User: The target is the head-to-tail stopper: MERIDEDTVTFVKIGKGGRSDRGIPQAVEESSEDVEWCSFQPLGVHYHVTDVSLPDATDRCLAPPVPAAIECKAGDKLTFHGVSHLVLGVRDHWDKGKLQHLTVITKRWEQ

The starting nanobody, numbered sequentially like the target, is: EVQLVESGGGLVQAGGSLRLSCVASGITLGDGFSAWYRQPPGNERDWVATIRGSRAKYADSVKGRFTVSRDNAKNTLYLQMNSLEPEDTATYYCWDADYIIWGQGTLVTVSS

Nothing here is measured; all structures and effects on binding are model predictions.

What happens with R52L, R55G and A97R?

Reply: This mutant ranks far worse than the start. R55 lay against target W37, R52 grazed it, and A97 touched target P65. No reliable pose emerges, and the three swaps cannot be judged separately.

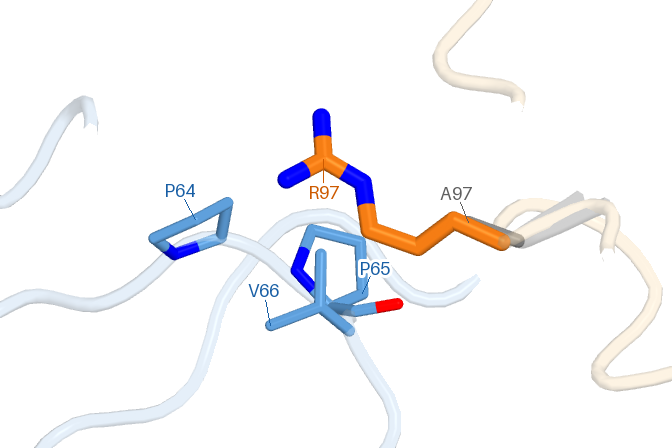
A97R overlaid on the earlier pose near target P64, P65 and V66, with the old side chain gray, the new orange and the target blue. The close-ups each come from a single predicted structure, whose polar contacts are dashed; the text counts only contacts that most of the models share.

User: What about F33L in CDR1?

Reply: It is predicted to bind more tightly and becomes the best design so far. F33 touched target W37, P64 and P65; leucine keeps P64 and trades the others for V66. A branched hydrophobic side chain plausibly suits that nonpolar patch.

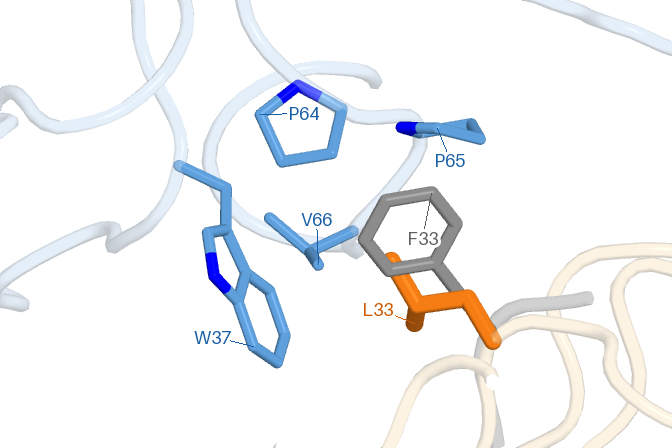
F33L with target W37, P64, P65 and V66.

User: And adding K57M, Y58R and D98G?

Reply: Predicted affinity is much lower, with no dependable pose. K57 lay against target E36 and W37, D98 formed a salt bridge with target K98, and Y58 had no steady contact. Losing the charge pair may contribute.

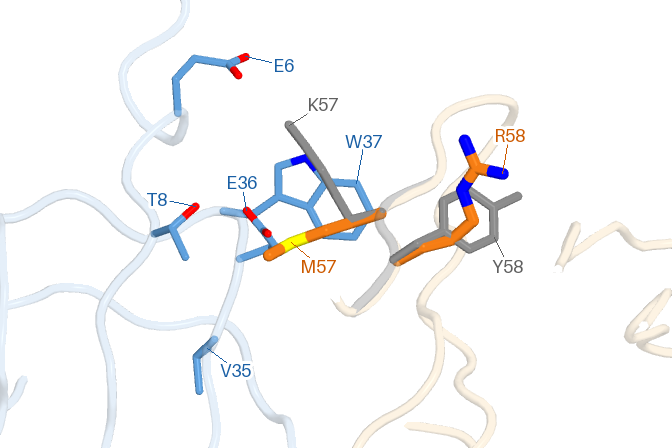
K57M and Y58R overlaid on the earlier pose near target E6, E36 and W37.

User: How does A97S in CDR3 fare?

Reply: It ranks far worse than the F33L design. A97 rested on target P65, and with serine the model cannot place the binder confidently. The old contact doesn't explain so large an effect from one hydroxyl.

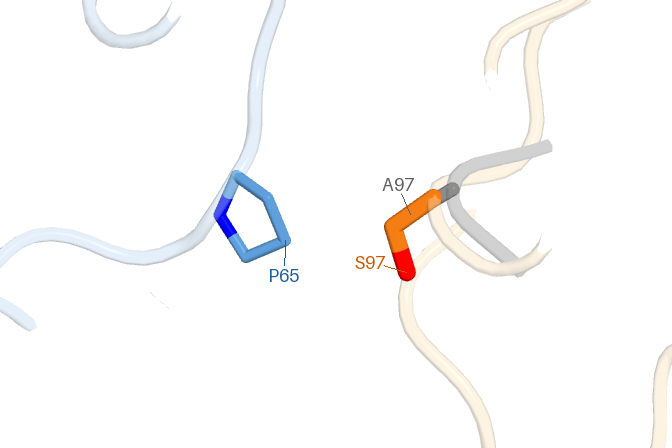
A97S beside target P65.

User: What do T50K, I51M and D98W do?

Reply: They are computed to be unfavorable. K50 keeps threonine's contact with target W37 and adds a salt bridge to target E36, while M51 newly brushes W37. W98 still touches target K98 but exchanges the salt bridge for a backbone hydrogen bond with target L99. The lost charge pair may outweigh the gains, so F33L stays ahead.

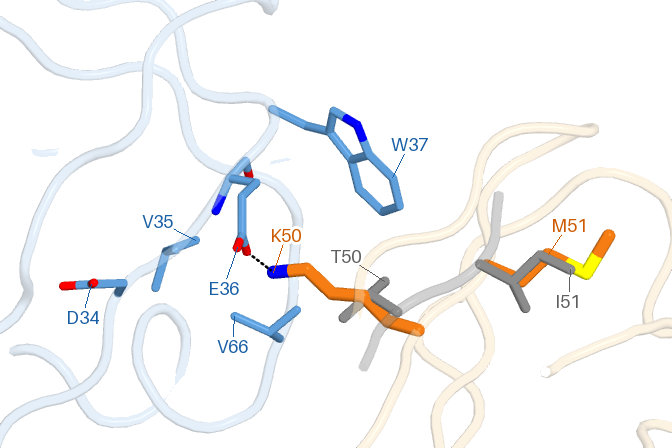
T50K and I51M near target E36 and W37.

User: And I51M with R52Q and A97K?

Reply: This mutant is predicted to bind far more weakly, and its pose is uncertain. I51 had no steady contact, but R52 paired with target D5 and leaned on target W37. Glutamine lacks that charge, and lysine may crowd target P65 where alanine fitted.

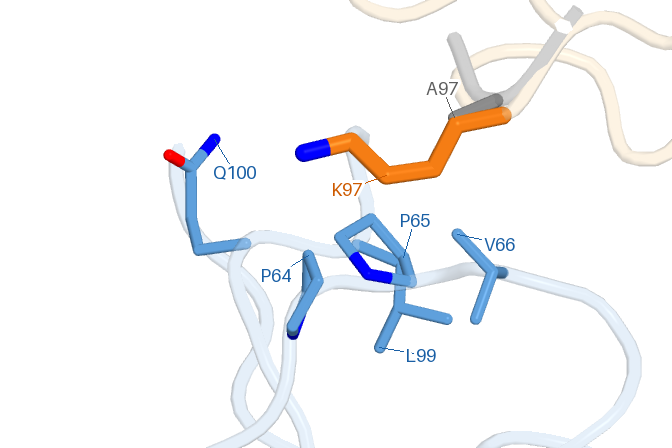
A97K overlaid on the earlier pose near target P64, P65 and L99.

User: What about L33F, Y58L and D98K?

Reply: They are predicted to destabilize the complex greatly, leaving no trustworthy pose. L33 touched target P64 and V66, while Y58 had no lasting partner. Replacing D98 with lysine puts a positive charge opposite target K98, a plausible but untested cause.

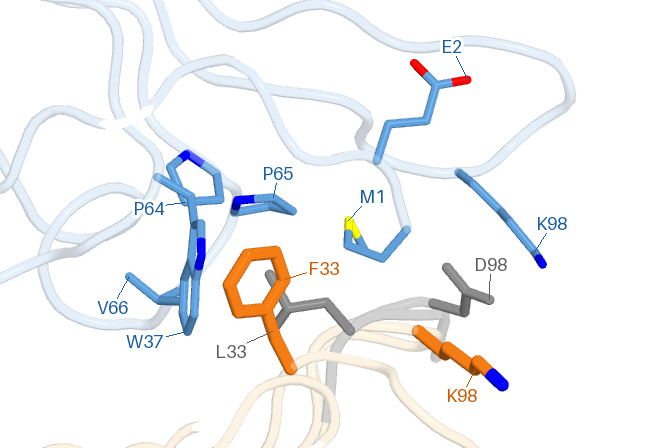
L33F and D98K with target W37, P64, P65 and K98.

User: Suppose L33F comes with A56G and A97S?

Reply: That ranks better, and all three swaps carry forward. F33 gives up target V66 and again touches target W37, P64 and P65. G56 grazes W37 and S97 rests on P65, as the alanines did, while binder K57 gains a salt bridge to target E6. No single swap earns the credit, but serine's effect at 97 evidently depends on the surrounding sequence.

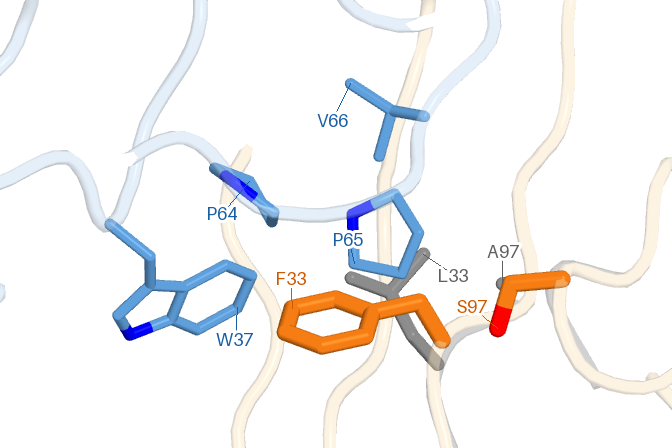
L33F and A97S with target W37, P64, P65 and V66.

User: What does I100L do on that background?

Reply: Predicted affinity is higher, making this the best design so far. I100 touched target W94 and L99, whereas leucine touches only L99. Binder S97 gains a hydrogen bond to the backbone of target P65, so leucine's different branching may let CDR3 settle more comfortably.

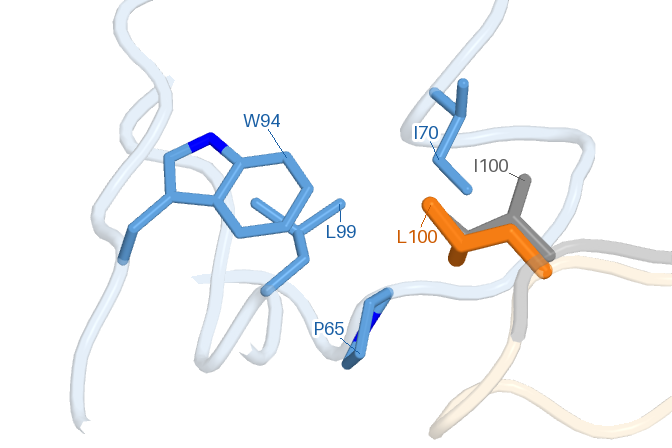
I100L with target P65, W94 and L99.

User: And T50Y in CDR2?

Reply: It ranks far worse. Threonine touched only target W37; tyrosine keeps that, reaches target E36 and hydrogen bonds to target E33. These gains don't explain the drop, though the ring may be too bulky here.

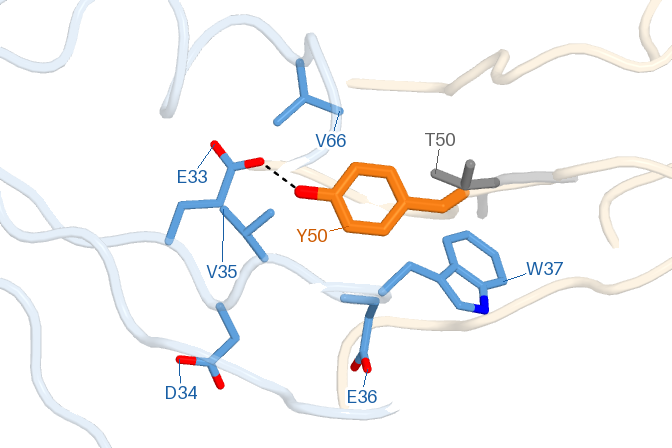
T50Y with target E33, E36 and W37.

User: How about R52I, S97E and D98M?

Reply: The mutant is predicted to bind much more weakly, with no convincing pose. The swaps remove R52's salt bridge to target D5, S97's hydrogen bond to target P65 and D98's salt bridge to target K98. Any of these losses could matter.

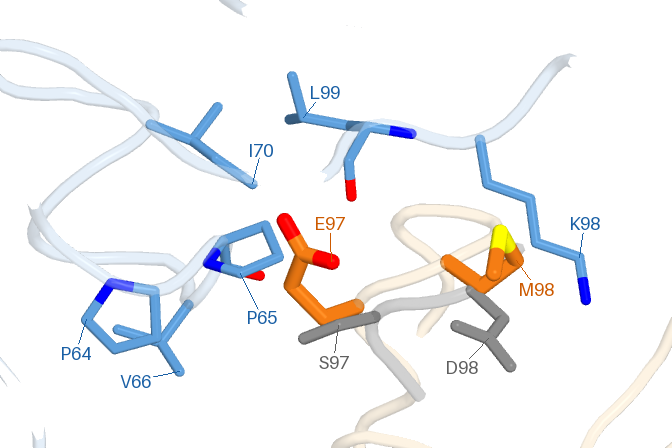
S97E and D98M overlaid on the earlier pose near target P65 and K98.

User: What happens with W95H in CDR3?

Reply: It is computed to be highly unfavorable. W95 lay across target P67 and I70, both in a helix, and the histidine mutant has no reliable placement. A smaller, more polar ring probably covers this hydrophobic surface poorly.

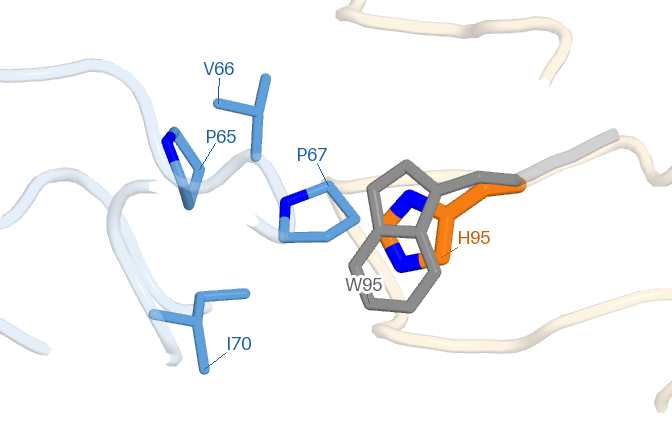
W95H with target P67 and I70.

User: And W95I?

Reply: It also ranks far worse, again without a clear pose. Isoleucine is hydrophobic, so that property alone seems insufficient. Both swaps suggest that target P67 and I70 favor tryptophan's broad, flat ring.

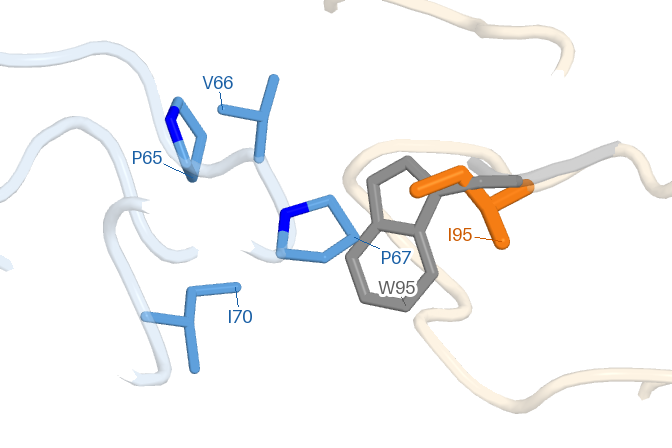
W95I overlaid on the earlier pose near target P67 and I70.

User: What about L100Y?

Reply: Predicted affinity is far lower. Tyrosine keeps leucine's contact with target L99, hydrogen bonds to its backbone and reaches target I70 and W94. However, binder W95 picks up target P65 and V66, and S97 loses its hydrogen bond to P65. The larger ring may push CDR3 out of its preferred arrangement.

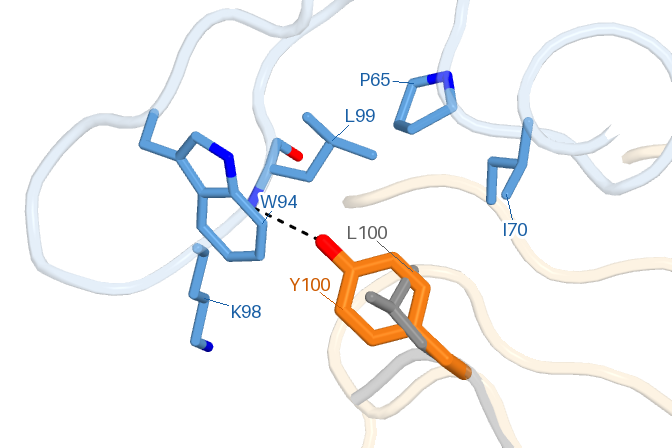
L100Y with target I70, W94 and L99.

User: How does R55Y in CDR2 fare?

Reply: It is predicted to destabilize the complex. R55 formed a salt bridge with target E6, despite sitting near the like-charged target R3. Tyrosine only skims target W37, and binder S97's hydrogen bond disappears too. The attraction to E6 seems worth the nearby repulsion.

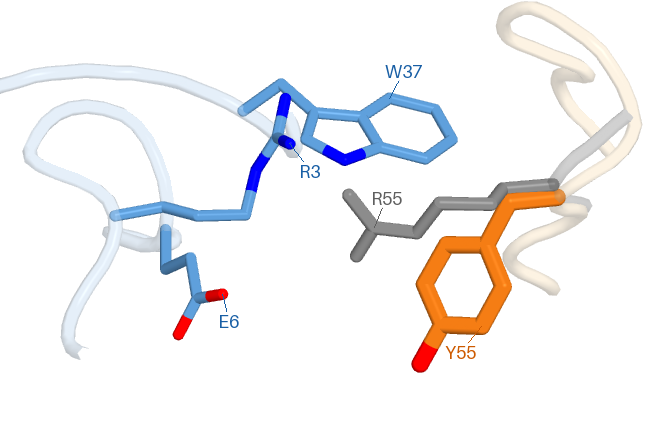
R55Y with target R3, E6 and W37.

User: And T50P, R52K and S97L together?

Reply: They rank far worse, and the pose is unresolved. T50 and R52 both touched target W37. Lysine keeps the charge that paired with target D5, but proline may distort the backbone, and leucine lacks the hydroxyl serine offered target P65.

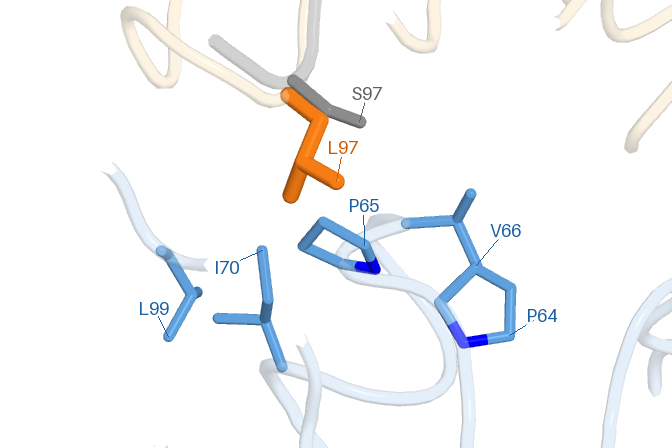
S97L overlaid on the earlier pose near target P64, P65 and V66.

User: What does S97I do alone?

Reply: It is predicted to bind far more weakly, with no credible pose. Serine nestled against target P65 and bonded to its backbone. Isoleucine's side chain cannot hydrogen bond and is probably too large, consistent with every mutant carrying a bigger residue here.

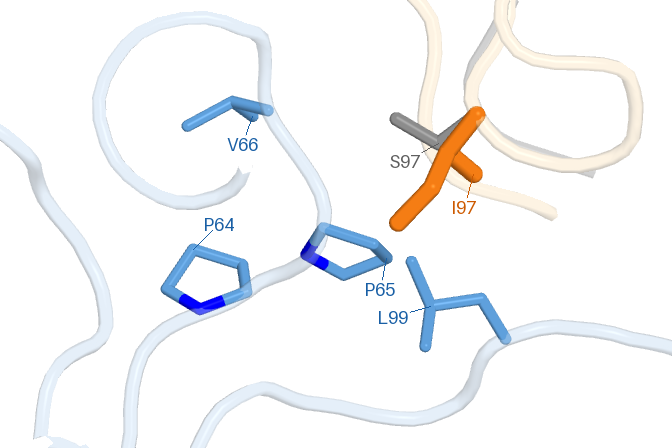
S97I overlaid on the earlier pose near target P64, P65 and V66.

User: What about T50N, R52S and L100S?

Reply: The combination is computed to be strongly unfavorable, and the binder's position is uncertain. T50 and R52 lay against target W37, R52 paired with target D5, and L100 touched target L99. The polar replacements probably sacrifice both charge pairing and hydrophobic contact.

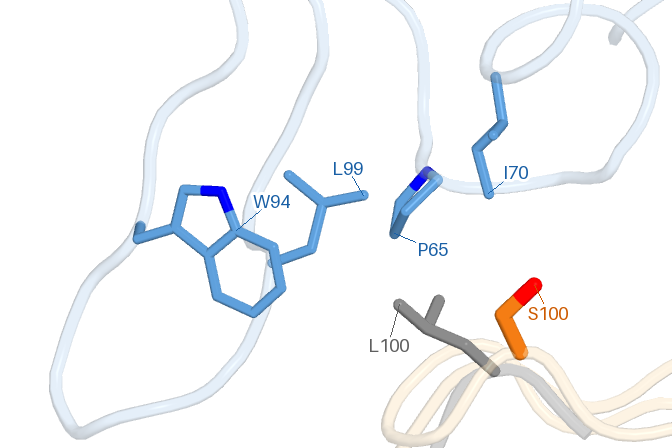
L100S overlaid on the earlier pose near target W94 and L99.

User: Which design is best overall?

Reply: The one carrying A56G, A97S and I100L, with F33 restored. It ranks far better than the start, and its predicted interface is moderately confident.

Its sequence is: EVQLVESGGGLVQAGGSLRLSCVASGITLGDGFSAWYRQPPGNERDWVATIRGSRGKYADSVKGRFTVSRDNAKNTLYLQMNSLEPEDTATYYCWDSDYLIWGQGTLVTVSS

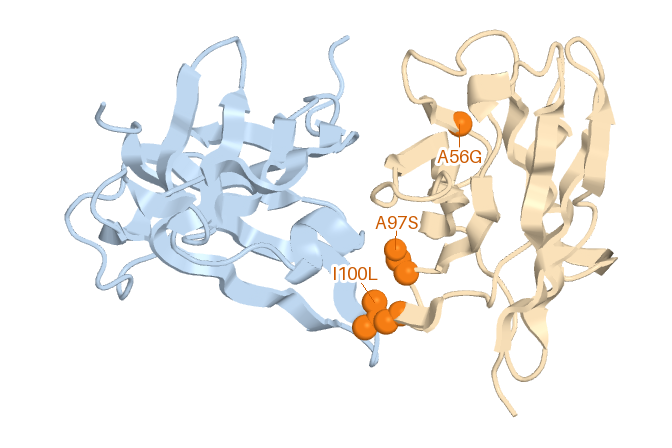
The final complex, with the target pale blue, the binder pale orange and side chains that differ from the start as orange spheres.

User: What does this target want from a binder?

Reply: The predictions favor hydrophobic cover flanked by charge pairs. Binder W95 covers target P67 and I70, with the clearest support from single swaps. Binder 33 suits phenylalanine or leucine near target P64, depending on context, and leucine is preferred at 100 against target L99. Binder 97 favors a small residue at target P65, with serine helping only in the right setting, and compact T50 suits target W37. Framework Y37, W47 and W102 add contacts with target E33, E36 and P67 but are untested.

For charge, the predictions favor binder R52, R55 and K57 facing target D5, E6 and E36, and binder D98 facing target K98, though only R55 is tested alone. They disfavor shrinking binder W95, adding bulk at 50, 97 or 100, and giving up salt bridges, even when the mutant makes more contacts.